# An antibody Fv against a DUF2000 domain-containing protein

The binder covers two neighbouring patches on a DUF2000 domain-containing protein from Bacillota: a helical face mixing charged and nonpolar side chains, and a stretch of helix and loop that is polar and acidic. All structures and binding outcomes here are computed predictions, with nothing measured experimentally.

Target sequence: MNCTDKKCVIIIDKELPLGLIANTSAILGCTLGKSIGSIVGEDVSDIGNFPHKGIVKIPIPILSSTKNKIRDLYTIVKEKYSKEITIIDFNDIAQKCKIYDDYIQRLSCTDSSELNYLGICLYGSKKTITSLTGSLPTLK

Starting Fv: VH: QVQLVQSGAEVKKPGASVKVSCKAFGYTDDHYYIHWVRQAPGQGLEWVGWIYPSVGLTNYAQKFQGRVTMTRDTSISTAYMELSRLRSDDTAVYYCARRGPGGKGTGIWGQGTMVTVSS VL: DIQMTQSPSSVSASVGDRVTIACRASESIYIALNWYQQRPGKAPQLLIYAASKLASGVPSRFSGSGSGTDFTLTINSLQPEDFATYYCQQEYNGKLTFGGGTKLEIK

Numbering is sequential along each chain. Binder residues are marked VH or VL, and unmarked residues belong to the target.

## The VH loops across both patches

The first variant changes VH tyrosine 32 to arginine in CDR-H1, where the tyrosine only grazes Ser113. The mutation strengthens predicted binding and is carried forward. The arginine forms a salt bridge with Glu114, while VH Arg99 switches its own bridge from Glu114 to Asp111. Pairing both acids probably outweighs the like charge of nearby Arg71.

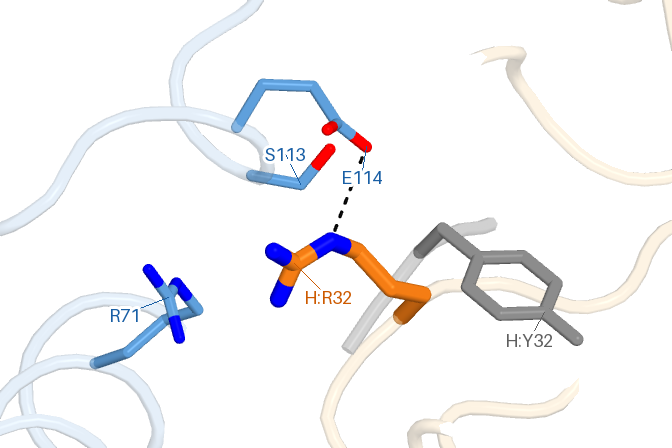
VH tyrosine 32 (gray) to arginine (orange), with target residues Arg71, Ser113 and Glu114 in blue. Here and below, any dashes link polar atoms that lie close in one sampled model; some don't hold up in repeat predictions, and the text doesn't count them.

Next comes VH tyrosine 52 to isoleucine, at a CDR-H2 position that hydrogen-bonds to Asp72 and rests against Asp72 and Thr75. Predicted affinity is far lower than for the best design so far. No reliable pose emerges, but isoleucine has neither ring nor hydroxyl, and either loss could matter.

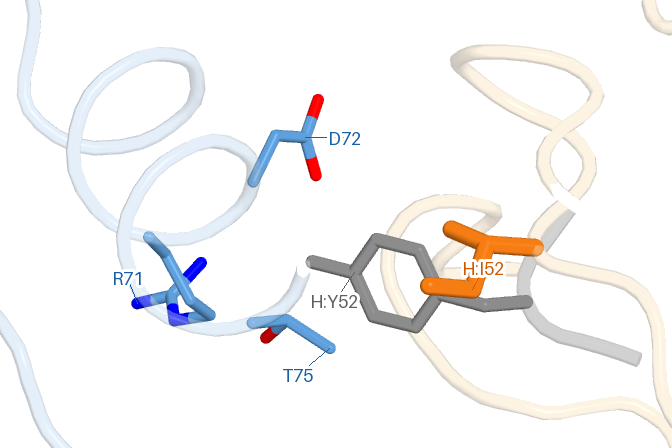
VH tyrosine 52 to isoleucine, beside Arg71, Asp72 and Thr75.

In CDR-H3, VH glycine 103 to isoleucine adds a side chain where the loop just brushes Cys109, Thr110, Asp111 and Glu114. The prediction flags a large loss of affinity. The binder cannot be placed with confidence, perhaps because this loop needs glycine's small size or flexibility.

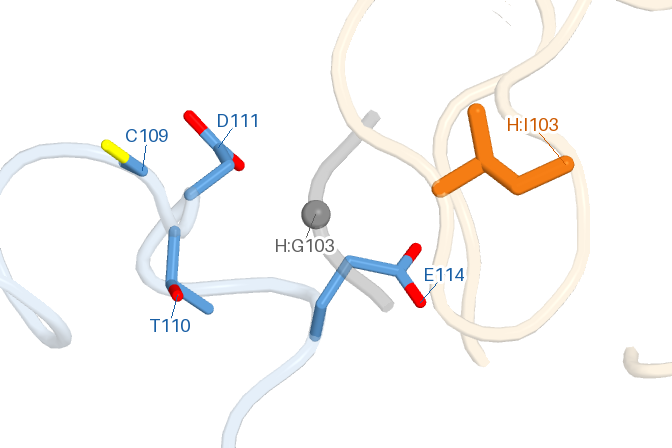
VH glycine 103 to isoleucine, overlaid on the earlier pose near Cys109, Thr110, Asp111 and Glu114.

One variant pairs VH tyrosine 33 to arginine with VH valine 55 to threonine. The tyrosine hydrogen-bonds to Glu79 and touches Thr75 and Ser113, while the valine lies against Asp72 and Ile76. Carrying both, the binder is expected to attach far less firmly. Its pose is uncertain, and the cause could be the missing tyrosine, the added polarity beside Ile76, or both.

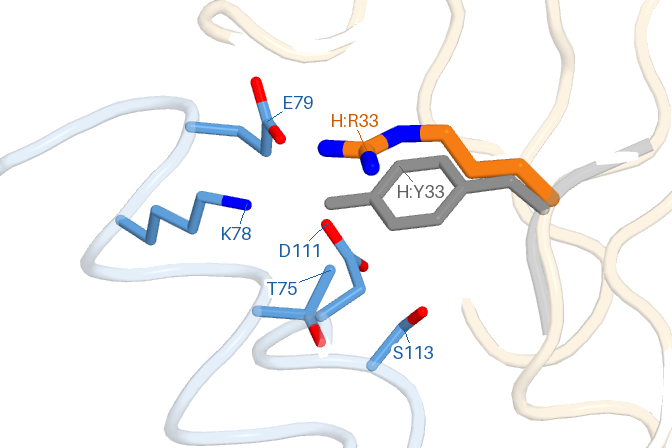
VH tyrosine 33 to arginine, overlaid on the earlier pose near Thr75, Glu79 and Ser113.

VH glycine 103 to arginine returns to the position skimming the acidic patch. The modelled interaction suffers. The arginine forms a salt bridge with Asp92, touches Ile93 and Thr110, and hydrogen-bonds to the Glu114 backbone. However, VH Arg99 loses its bridge to Asp111 and VL Lys53 leaves Cys109, again suggesting that a side chain here disturbs its surroundings.

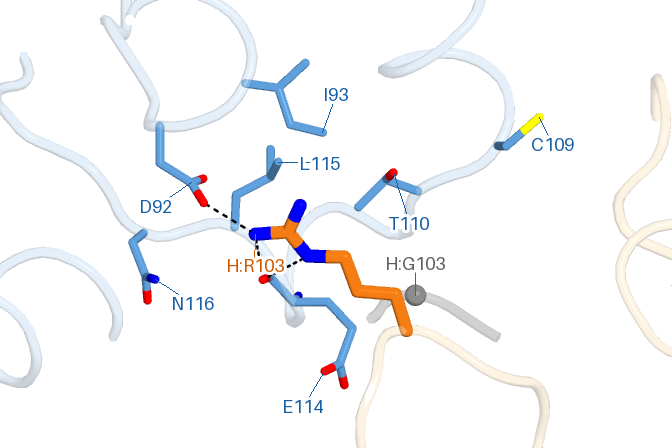
VH glycine 103 to arginine, among Asp92, Ile93, Thr110 and Glu114.

## Around Glu79 and Cys109

VH tryptophan 50 to leucine comes with VL alanine 50 to asparagine; the original residues lie against Glu79 and Cys109 respectively. Together the mutations greatly weaken predicted binding. There is no dependable pose to inspect, and although losing the broad indole may cost packing, neither change is isolated.

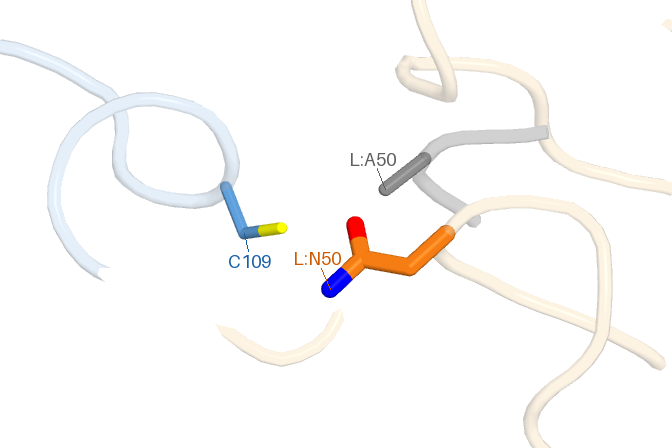
VL alanine 50 to asparagine, beside Cys109.

Another variant combines VH tryptophan 50 to tyrosine with VH leucine 57 to asparagine. Both original residues touch Glu79, and the leucine also meets Ile76 and Lys80. Computed affinity is far lower than for the best design so far. The pose is unresolved, but both mutations reduce the nonpolar surface available to the helix, a plausible cause.

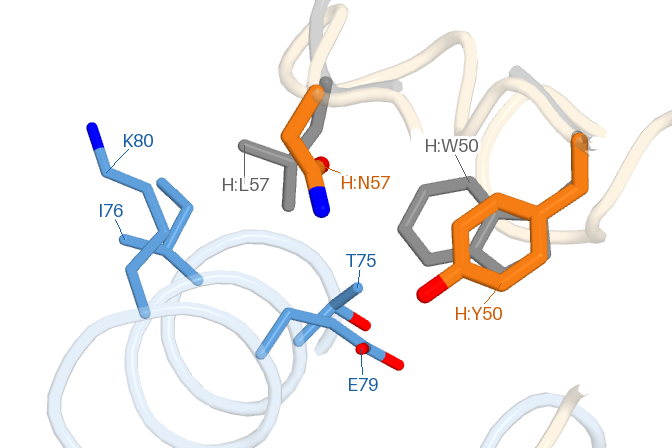
VH tryptophan 50 to tyrosine and VH leucine 57 to asparagine, overlaid on the earlier pose near Ile76, Glu79 and Lys80.

VH leucine 57 to isoleucine alone alters the same contact with Ile76, Glu79 and Lys80. The prediction points to a loss of affinity. Isoleucine keeps Glu79 and Lys80 but trades Ile76 for Thr75. As the two side chains are similarly hydrophobic, shape seems to matter too.

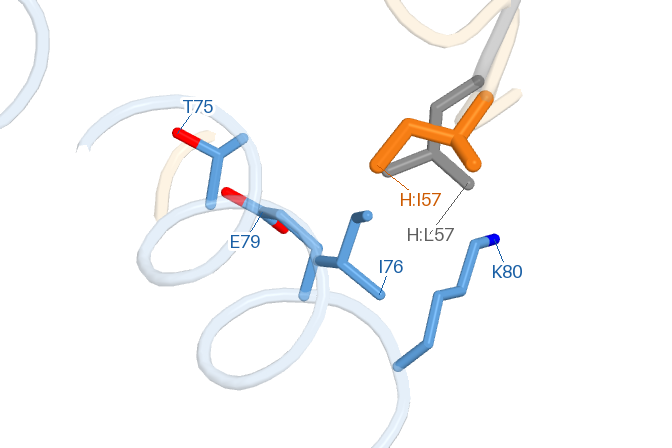
VH leucine 57 to isoleucine, with Thr75, Ile76, Glu79 and Lys80.

VH glycine 103 to valine, at the edge of the acidic patch, accompanies VL isoleucine 31 to phenylalanine, which replaces a CDR-L1 contact with Ser108. With these, the binder is predicted to hold far less firmly. The valine merely grazes Glu114, the phenylalanine sits against Cys109, and packing is lost between VL Tyr30 and Ser108 and between VH Arg32 and Glu114. This fits a preference for glycine, though the bulkier VL residue may contribute.

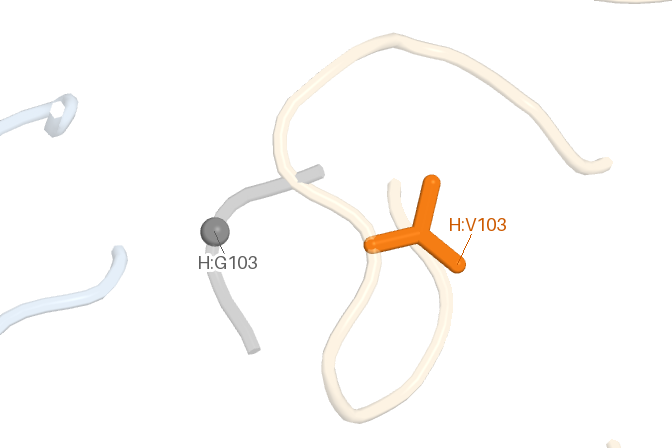
VH glycine 103 to valine, with the earlier binder overlaid on the new pose and no target residue near enough to draw.

## CDR-H1, CDR-H3 and the target's charges

VH histidine 31 to tyrosine is tried with the reversion of VH arginine 32 to tyrosine. The histidine touches Asn68 and hydrogen-bonds to Asp72, and the arginine pairs with Glu114. The predicted interaction suffers. VH Tyr31 lies against Asn68, Arg71 and Asp72, and VH Tyr32 against Glu114, but this packing apparently cannot replace the hydrogen bond and salt bridge.

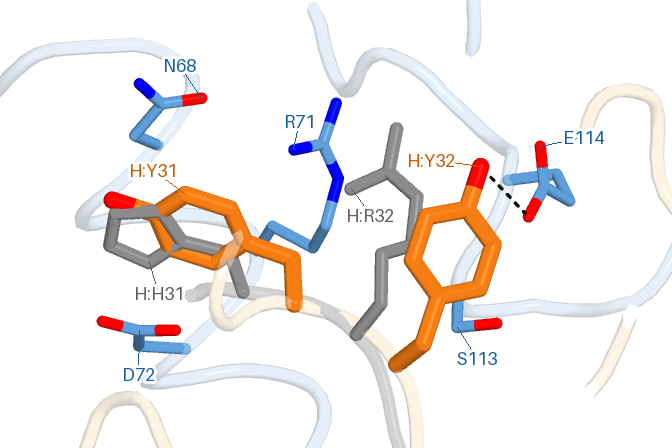
VH histidine 31 and VH arginine 32 each changed to tyrosine, near Asn68, Arg71, Asp72 and Glu114.

VH proline 101 to aspartate comes with VL serine 52 to aspartate. The proline hardly reaches Glu114, and the serine, in CDR-L2, has no lasting contact. The pair strengthens predicted binding, and both are kept. Neither aspartate steadily touches the target. Elsewhere, VH Asp29 gains a salt bridge to Arg71 and VH His31 gains packing and a backbone hydrogen bond there, while VH Arg32 and VH Arg99 lose their salt bridges. The effect may be indirect; the contacts do not clearly explain it.

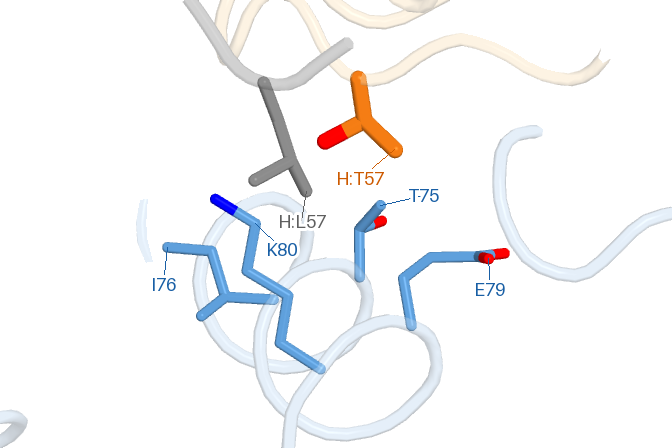
VH leucine 57 to threonine, with Thr75, Ile76, Glu79 and Lys80.

That last pair is preceded by one other variant, made before the aspartates are added: VH leucine 57 to threonine with VH arginine 99 to asparagine. The leucine covers Ile76, Glu79 and Lys80, and the arginine pairs with Asp111 and touches Glu114. Predicted affinity is far lower than for the best design at that point. No reliable pose results, and lost packing or lost charge could each be responsible.

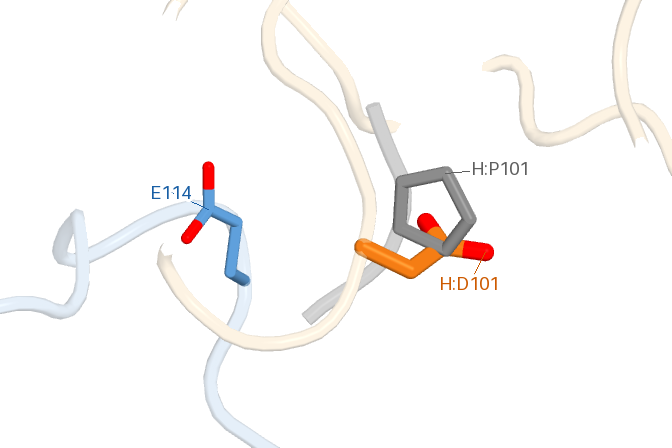
VH proline 101 to aspartate, near Glu114.

With both aspartates in place, VH histidine 31 to arginine replaces a residue that touches Asn68 and hydrogen-bonds to Arg71 and Asp72. The prediction flags an affinity gain, and the mutation is retained. The arginine lies against all three, hydrogen-bonds to the Asn68 backbone and forms a salt bridge with Asp72. Its reach and positive charge probably suit this acid better than histidine or tyrosine does.

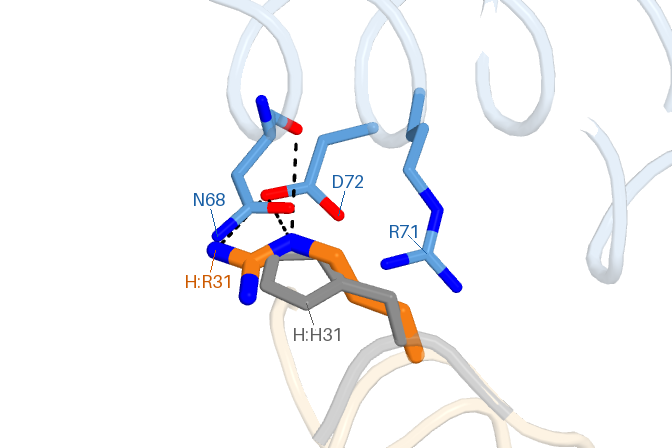
VH histidine 31 to arginine, with Asn68, Arg71 and Asp72.

VH arginine 99 to serine shortens a residue that now hydrogen-bonds to the Cys109 backbone, touches Asp111 and pairs with Glu114. Carrying serine, the binder is expected to attach far less firmly. The serine only brushes Glu114. VH Arg32 regains its bridge to that acid, but apparently cannot replace the longer reach across the patch.

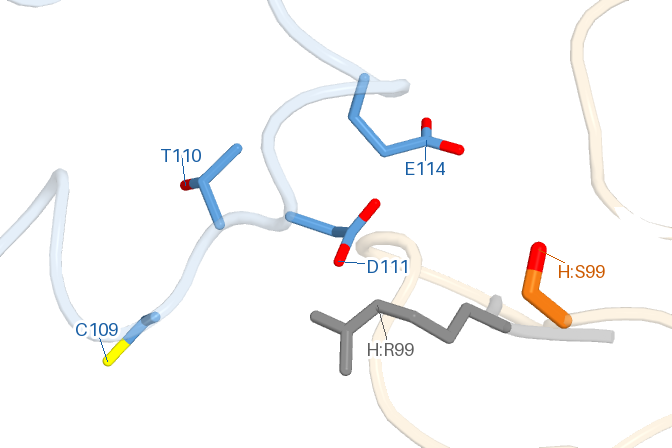
VH arginine 99 to serine, with Cys109, Thr110, Asp111 and Glu114.

## The whole interface

The best design overall carries VH Arg31, VH Arg32, VH Asp101 and VL Asp52. It is predicted to bind far better than the start, with a confidently modelled interface.

Final Fv: VH: QVQLVQSGAEVKKPGASVKVSCKAFGYTDDRRYIHWVRQAPGQGLEWVGWIYPSVGLTNYAQKFQGRVTMTRDTSISTAYMELSRLRSDDTAVYYCARRGDGGKGTGIWGQGTMVTVSS VL: DIQMTQSPSSVSASVGDRVTIACRASESIYIALNWYQQRPGKAPQLLIYAADKLASGVPSRFSGSGSGTDFTLTINSLQPEDFATYYCQQEYNGKLTFGGGTKLEIK

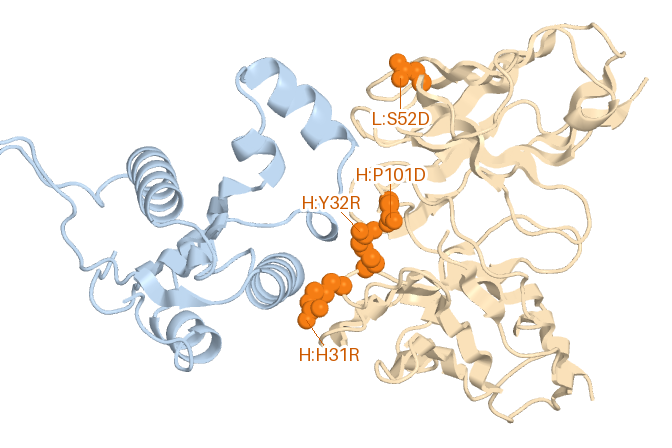
The final complex, with the target pale blue, the binder pale orange and the changed side chains as orange spheres.

Along the helix, the predictions favor arginine at VH 31 and tyrosine at VH 52 for Asp72, and leucine at VH 57 against Ile76. VH Tyr33, VH Trp50 and VH Val55 also look worth keeping, although they are changed only in paired mutations. At the acidic patch, the predictions favor arginine at VH 32 and VH 99, with glycine at VH 103. They argue against adding bulk at that glycine, shortening VH Arg99, or stripping aromatic and nonpolar side chains from the helix contact.